# Fitting a helical minibinder to a MobA/VirD2-like nuclease domain

The starting design is a 74-residue minibinder that lays its second and third helices against loops of the target, a MobA/VirD2-like nuclease domain-containing protein from Lachnospiraceae.

Target sequence: MKKGTLLVVRKPYQGDTVIQNTLNYAIGSLFADEEDILTSYIDNGDDSDQIIEEYYRLQAPYNMTDHRRMFHFILTTRTSKSMCTILEEGAYALQDYFSSIGYQAVMVLHSGSYNDALNYHYHVLLNPISVTGCRIQDKYQIYQDIVNYLNQYTHTLWDWKYRSDH

Starting binder: FLEELLELFEDYKKALKKVKNQKEVRKTFKKFFKQMLELADEYDVNEEQEKQIQEVFRQMMKLYEEYMEKLANQ

Folding the sequences together gives this model.
Amino acid sequence: MKKGTLLVVRKPYQGDTVIQNTLNYAIGSLFADEEDILTSYIDNGDDSDQIIEEYYRLQAPYNMTDHRRMFHFILTTRTSKSMCTILEEGAYALQDYFSSIGYQAVMVLHSGSYNDALNYHYHVLLNPISVTGCRIQDKYQIYQDIVNYLNQYTHTLWDWKYRSDH
Amino acid sequence: FLEELLELFEDYKKALKKVKNQKEVRKTFKKFFKQMLELADEYDVNEEQEKQIQEVFRQMMKLYEEYMEKLANQ
Repeated sequence: MKKGTLLVVRKPYQGDTVIQNTLNYAIGSLFADEEDILTSYIDNGDDSDQIIEEYYRLQAPYNMTDHRRMFHFILTTRTSKSMCTILEEGAYALQDYFSSIGYQAVMVLHSGSYNDALNYHYHVLLNPISVTGCRIQDKYQIYQDIVNYLNQYTHTLWDWKYRSDH
Repeated sequence: FLEELLELFEDYKKALKKVKNQKEVRKTFKKFFKQMLELADEYDVNEEQEKQIQEVFRQMMKLYEEYMEKLANQ
């Protein structure tokens, strides 16, 4: 049975530079497939500086001083062989989901990591503010809602958990 | 498989000697890393071959970091 996991990066993601740093990390990584970035509510998805500007612009009307400015998830598989097709199906499902609920998001495939050449994962970077100005209030609800959507609209069983600290 | 993997690594080393700046180091790494992953997919590698990939990858990353540091002020 094929299994996938939504890893939640357990950080507050607060502060003026979080949007820039998180998006630059995901898109600018040596391991990123920057030519195949999936987006929701992004006008200029071909330019990381423009994506960053769009995230800031969406949040600009609101006081974000003590609020989360990014949700960072990682789609991964639980099998010994990481399957890009499983991850692609998941990423497309999330693109559809975030678009359906009005949220700006970016999904970037990484084909490896610093310590593991064969570690396929999608980074999912979700703006906590919707295109209509609604802020995600209940983080555990959104984690479970994402997993429920993935389980309904993919061929893989998904759960969520916090990313291990190492 | 191993012969082709080692030839790819030798080609990576040769290409790195020609780079002039950090941007070229990044492009070179990404090119050869992609070729290594394509090779792994082509052969549907087993556990032993995965270990060989990880060792070559470690060396590729080490050289990447060395060249990035060497060219940091150019």

Binder Phe29, Phe33, Phe57 and Met61 gather around target Phe31, with neighboring target Leu30 also covered. Helix 3 runs along the target loop from Tyr114 to Leu118, where binder Gln54 and Glu65 make hydrogen bonds.

All structures and binding effects here are computed, not measured. Each variant changes the template, meaning the best binder so far, and is compared with it.

## The patch around target Phe31

Problem: Is the variant with Phe33 to Val, Leu37 to Gln and Asp44 to Phe affinity-enhancing, affinity-reducing or neutral?

Solution: Strongly affinity-reducing, by prediction, so the template stays. Phe33 normally covers target Phe31, Ser111 and Ala117, Leu37 meets target Ser111, and loop residue Asp44 grazes target Lys81. The variant has no reliable pose. Lost nonpolar packing is a plausible cause, but no single change can be blamed.

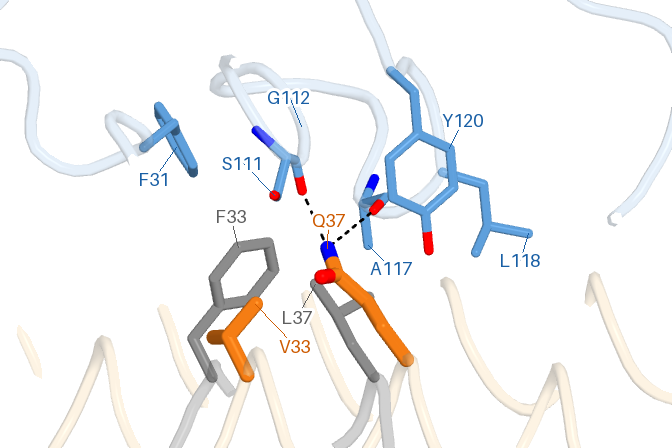
Leu37 to Gln and Phe33 to Val near target Phe31, Ser111 and Ala117, with old side chains gray, new ones orange and target residues blue. The close-ups each come from a single predicted structure, whose polar contacts are dashed; a bond that most other predictions lack is treated as absent in the text.

Problem: What binding outcome is expected from Phe33 to Val with Phe57 to Glu?

Solution: Likely far weaker than the template, which stands. No convincing pose emerges. Both rings rest on target Phe31 and Ala117, so shrinking one and replacing the other with a charge probably strips that patch of its cover.

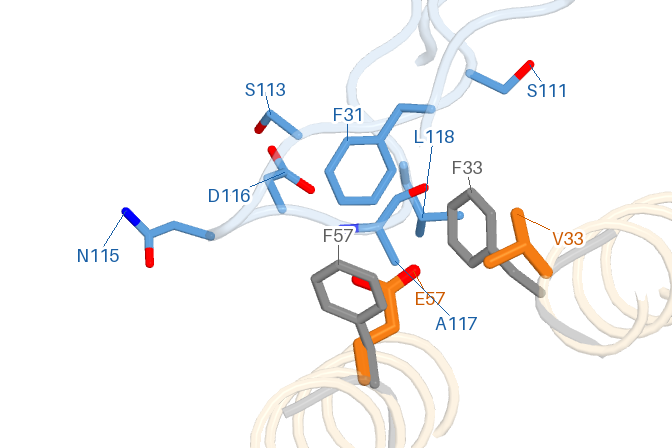
Phe57 to Glu and Phe33 to Val, laid onto the template's pose, near target Phe31, Asp116 and Ala117.

Problem: If we make Phe57 to His and Leu71 to Met, do we lose affinity?

Solution: No, we are predicted to gain it, and this variant becomes the template. His57 keeps the packing on target Phe31, Asp116 and Ala117, and trades packing on target Tyr114 for hydrogen bonds to the target backbone at Ser113 and Tyr114. A flat ring with polar nitrogens seems to suit an exposed loop backbone. Position 71 has no lasting contact either way, making His57 the likelier contributor.

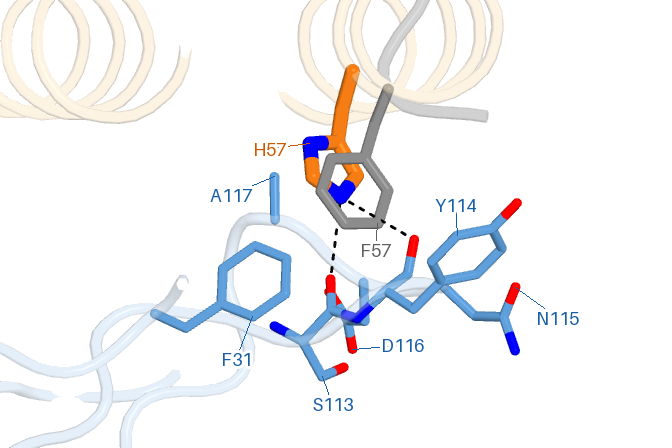
Phe57 to His beside target Phe31, Ser113, Tyr114 and Asp116.

Problem: Could you tell me whether Phe29 to Tyr, Leu37 to Phe and Tyr64 to Phe together lose or gain affinity?

Solution: They lose a great deal in the prediction, and are dropped. In the template, Phe29 contacts target Leu30 and Phe31, Leu37 target Ser111, and Tyr64 target Leu30. The changes look mild, yet the complex cannot be modelled with confidence, leaving the cause unclear.

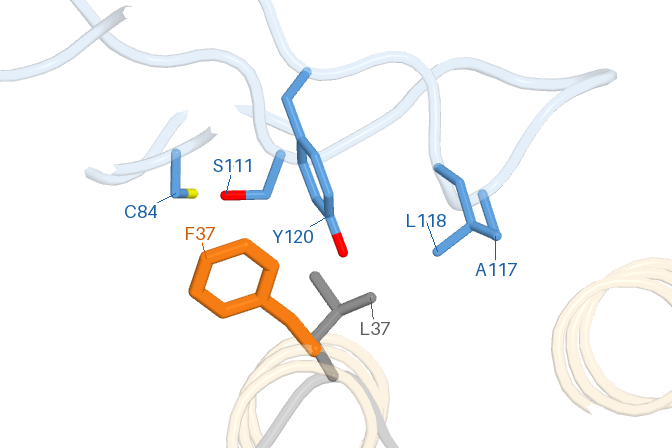
Leu37 to Phe near target Cys84, Ser111 and Tyr120.

## The target loop from Ser111 to Tyr120

Problem: How do Val45 to Ile and Met61 to Phe change affinity?

Solution: They probably lower it sharply, so neither is kept. Position 45 loses its backbone hydrogen bond to target Lys81 and only brushes target Leu118. Phe61 still meets target Tyr114 but shifts from target Phe31 to Leu30, while binder Glu65 loses hold of that tyrosine. A rigid ring may fit this space less well than flexible methionine.

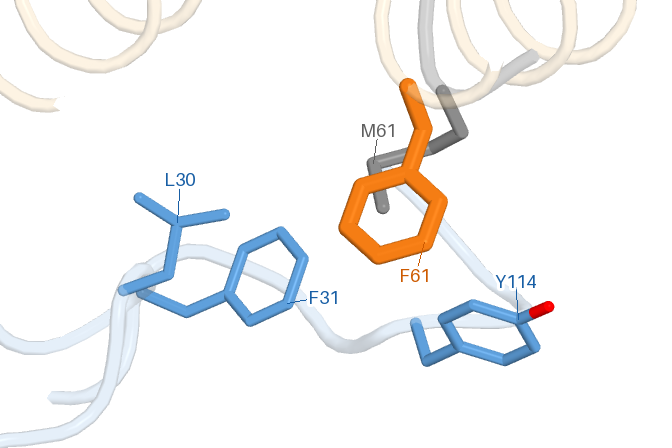
Met61 to Phe among target Leu30, Phe31 and Tyr114.

Problem: How would you classify the variant with Phe33 to Leu and Leu37 to Tyr?

Solution: Affinity-reducing, as modelled, and the template holds. Leu33 retains target Phe31 and Ser111 but misses Ala117. Tyr37 leaves target Ser111 for Cys84 and Tyr120, and binder Glu65 stops packing against target Tyr114. Binder Lys30 gains hydrogen bonds to the target backbone and binder Lys34 a salt bridge to target Asp33, apparently too little to compensate.

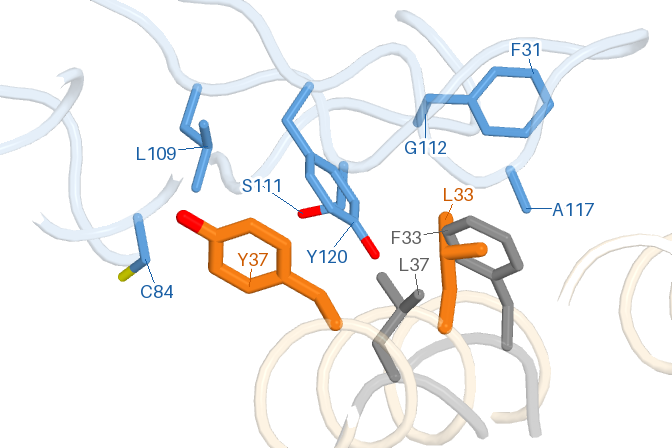
Leu37 to Tyr and Phe33 to Leu near target Phe31, Cys84, Ser111 and Tyr120.

Problem: What should we expect from Gln54 to Arg with Tyr64 to Asp?

Solution: Likely much poorer binding than the template, which remains. The variant finds no dependable pose. Gln54 hydrogen-bonds to target Asp116 and the Ala117 backbone, a fit that arginine may be too long to reproduce. Aspartate is also a poor substitute for a ring lying on oily target Leu30.

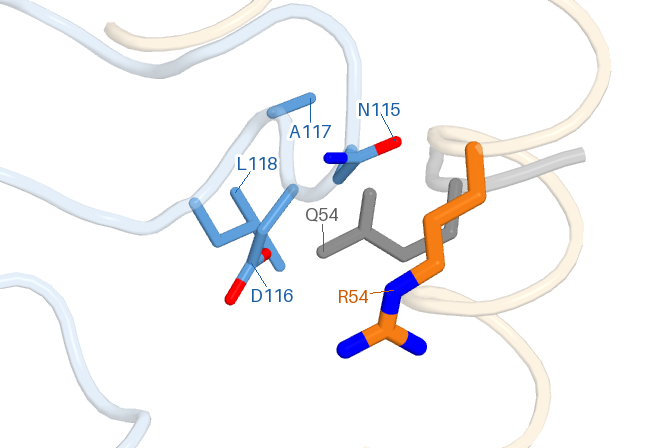
Gln54 to Arg beside target Asp116, Ala117 and Leu118.

Problem: If we make Gln54 to Asn and Glu65 to Asp, does affinity fall?

Solution: No, it is predicted to rise, and both changes enter the template. Each shortens a side chain by one carbon. Asn54 keeps the hydrogen bonds to target Asp116 and Ala117, though not the packing on Asp116, and Asp65 still bonds to and rests against target Tyr114. Binder Leu37 loses target Ser111, and binder Asp44 a salt bridge to target Lys81. The contacts do not explain the gain, although shorter side chains may cost less to immobilize.

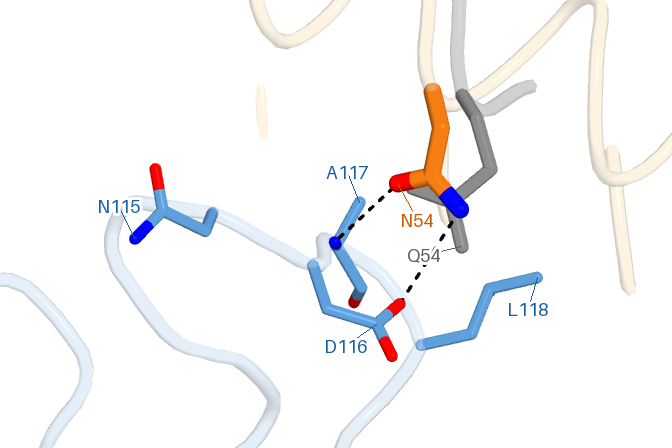
Gln54 to Asn beside target Asp116, Ala117 and Leu118.

Problem: Would you say that Glu50 to Leu with His57 to Phe gains or loses affinity?

Solution: It loses heavily, by computation, and is set aside. Leu50 meets target Leu118 as glutamate does. Phe57 preserves the packing but cannot hydrogen-bond to the backbone of target Ser113 and Tyr114, and binder Asn54 lets go of target Asp116. Binder Val45 regains its bond to target Lys81. The result supports a role for histidine's polar ring, though Leu50 may share responsibility.

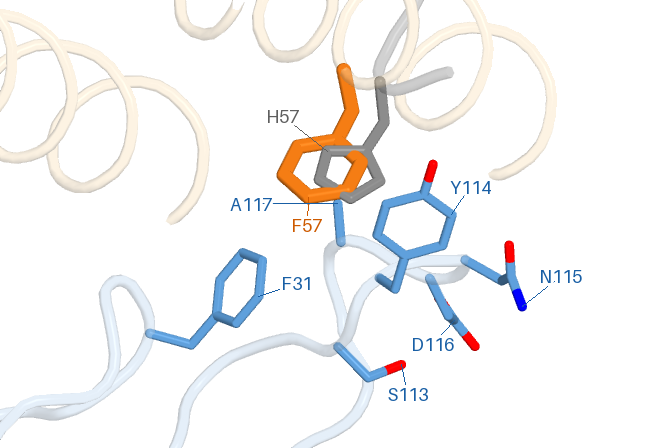
His57 to Phe beside target Phe31, Ser113, Tyr114 and Asp116.

Problem: How do Phe33 to Thr, Tyr64 to Ile and Asp65 to Lys affect affinity?

Solution: They probably lower it greatly, leaving the template in place. No trustworthy pose results. The variant removes rings from target Phe31 and Leu30 and reverses the charge beside target Tyr114, any of which could matter.

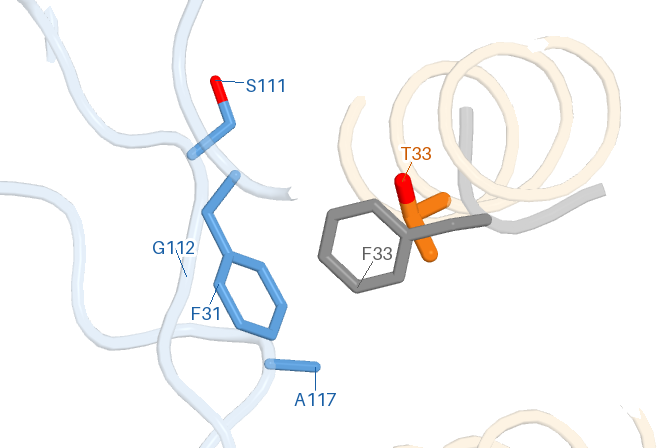
Phe33 to Thr near target Phe31, Ser111 and Ala117.

Problem: Is the variant with Glu7 to Gln, Asp41 to Glu and Met61 to Ile enhancing, reducing or neutral?

Solution: Affinity-reducing, in the prediction, so it is not kept. Position 7 lies outside the interface. Glu41 loses the salt bridge to target Lys81, but binder Asp44 picks it up. Ile61 touches only target Tyr114, giving up Leu30 and Phe31, and binder His57 slips off target Asp116. Branched isoleucine probably lacks methionine's reach.

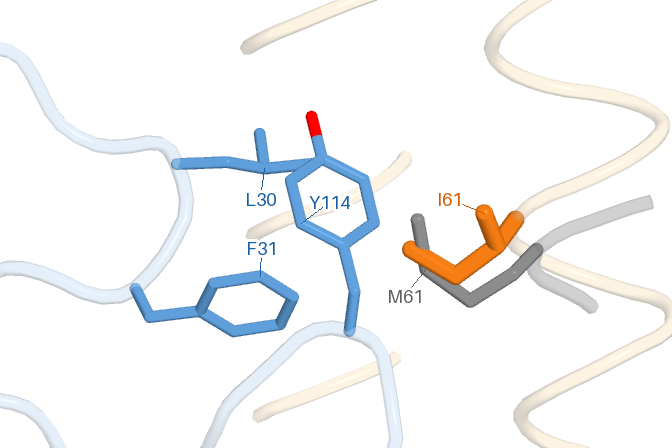
Met61 to Ile among target Leu30, Phe31 and Tyr114.

Problem: What outcome is expected for Glu50 to Lys with His57 to Arg?

Solution: Likely severely impaired binding, so the template is unchanged. The pose becomes uncertain. Glu50 normally lies against target Leu118, and His57 fits between target Phe31 and the loop backbone. Arginine can donate hydrogen bonds but may be too long here, and the charge reversal at 50 could also contribute.

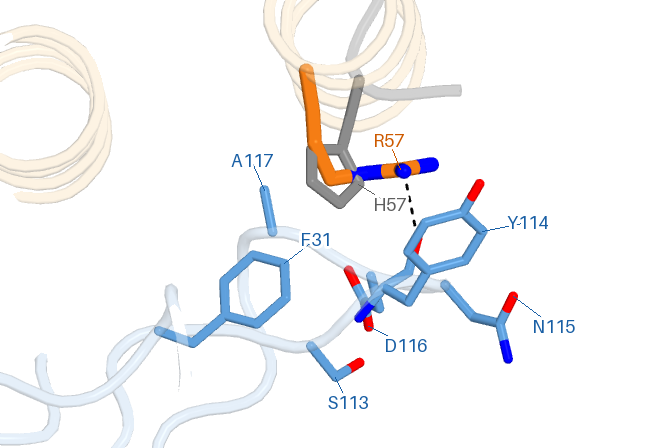
His57 to Arg beside target Phe31, Ser113, Tyr114 and Asp116.

## Binder helix 2 and the periphery

Problem: If we make Phe33 to His, Asp41 to Glu and Glu42 to Lys, do we lose affinity?

Solution: No, a gain is predicted, and all three changes join the template. His33 keeps the packing on target Phe31, Ser111 and Ala117 and adds a hydrogen bond to the Ala117 backbone. Glu41 gives up the bridge to target Lys81, and position 42 has no stable contact before or after. Binder Lys30 now bonds to the target Leu30 backbone, Leu37 meets target Tyr120, and Glu50 bonds to target Ser80. A polar ring again seems well matched to the loop, though its effect is not isolated.

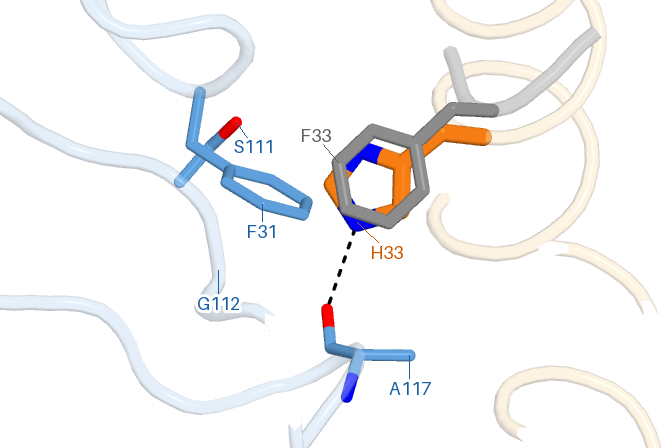
Phe33 to His near target Phe31, Ser111 and Ala117.

Problem: Can you tell me whether Met36 to Gln with Lys51 to Ala loses or gains affinity?

Solution: Neither, as predicted, and the template stays. Position 36 only skims target Ala117 with either side chain, and position 51 makes no persistent contact. Binder Glu50 loses its bond to target Ser80, suggesting that this bond adds little.

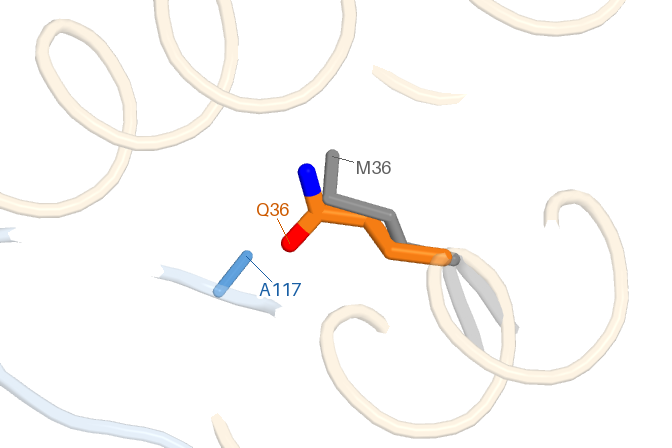
Met36 to Gln near target Ala117.

Problem: How do Arg26 to Met, Leu37 to Met and Glu50 to Lys change affinity?

Solution: They probably lower it, and are discarded. Met26 still covers target Leu30 but lacks arginine's hydrogen bonds to the backbone of target Gly28 and Ser29. Binder Lys30 also loses its bonds to the target backbone at Leu30 and Ala32. Met37 adds target Ser111 to its Tyr120 contact, while Lys50 hardly reaches target Ser80 or Leu118. Lost backbone anchoring is a reasonable suspect.

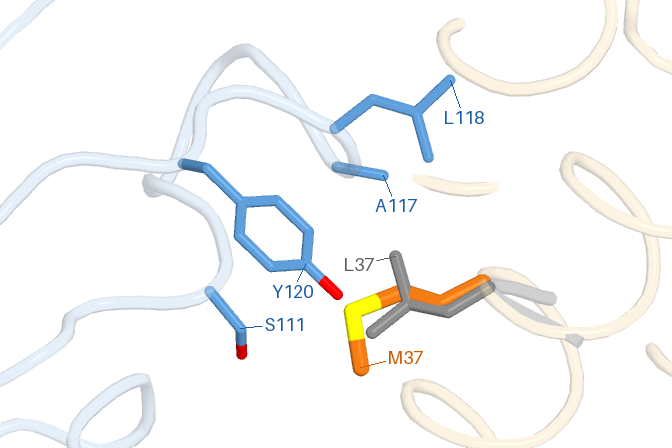
Leu37 to Met near target Ser111 and Tyr120.

Problem: How would you classify Glu7 to Gln with Phe32 to His?

Solution: Neutral, by prediction, so the template is retained. Neither position engages the target steadily, before or after. The bond from binder Glu50 to target Ser80 again disappears at little apparent cost.

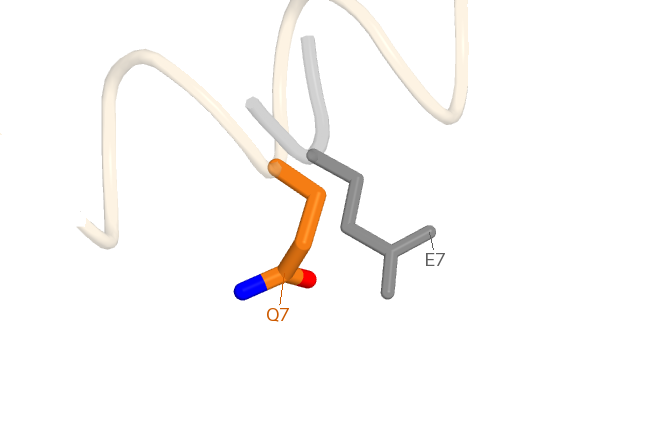
Glu7 to Gln, with no target residue close enough to draw.

## What this target wants

The best design carries Phe33 to His, Asp41 to Glu, Glu42 to Lys, Gln54 to Asn, Phe57 to His, Glu65 to Asp and Leu71 to Met. It has a confidently modelled interface and is predicted to bind far better than the start.

Final binder: FLEELLELFEDYKKALKKVKNQKEVRKTFKKFHKQMLELAEKYDVNEEQEKQINEVHRQMMKLYDEYMEKMANQ

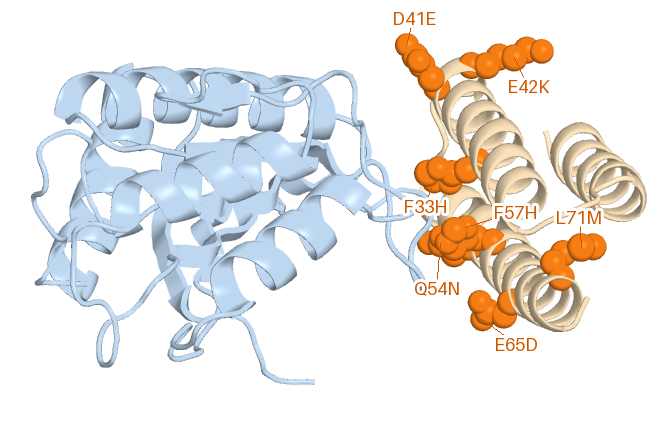
The whole final complex, with the target pale blue, the binder pale orange and side chains that differ from the start as orange spheres.

The predictions favor rings at binder positions 33 and 57, especially histidines, which cover target Phe31 while hydrogen-bonding to the loop backbone. They favor flexible Met61 against target Phe31 and Tyr114, and short polar Asn54 and Asp65 against target Asp116 and Tyr114. Binder Phe29 and Tyr64 cover target Leu30, while Arg26 and Lys30 anchor the nearby backbone. Binder Glu50 and Ile53 lie against target Leu118, and Leu37 against target Tyr120. Binder positions 7, 32, 36 and 51 appear tolerant.

Because the changes come in groups, the warnings are inferences. The predictions argue against non-aromatic residues at 33, Glu or Arg at 57, rings at 37, Phe or Ile at 61, and giving up Arg26, Glu50 or Tyr64.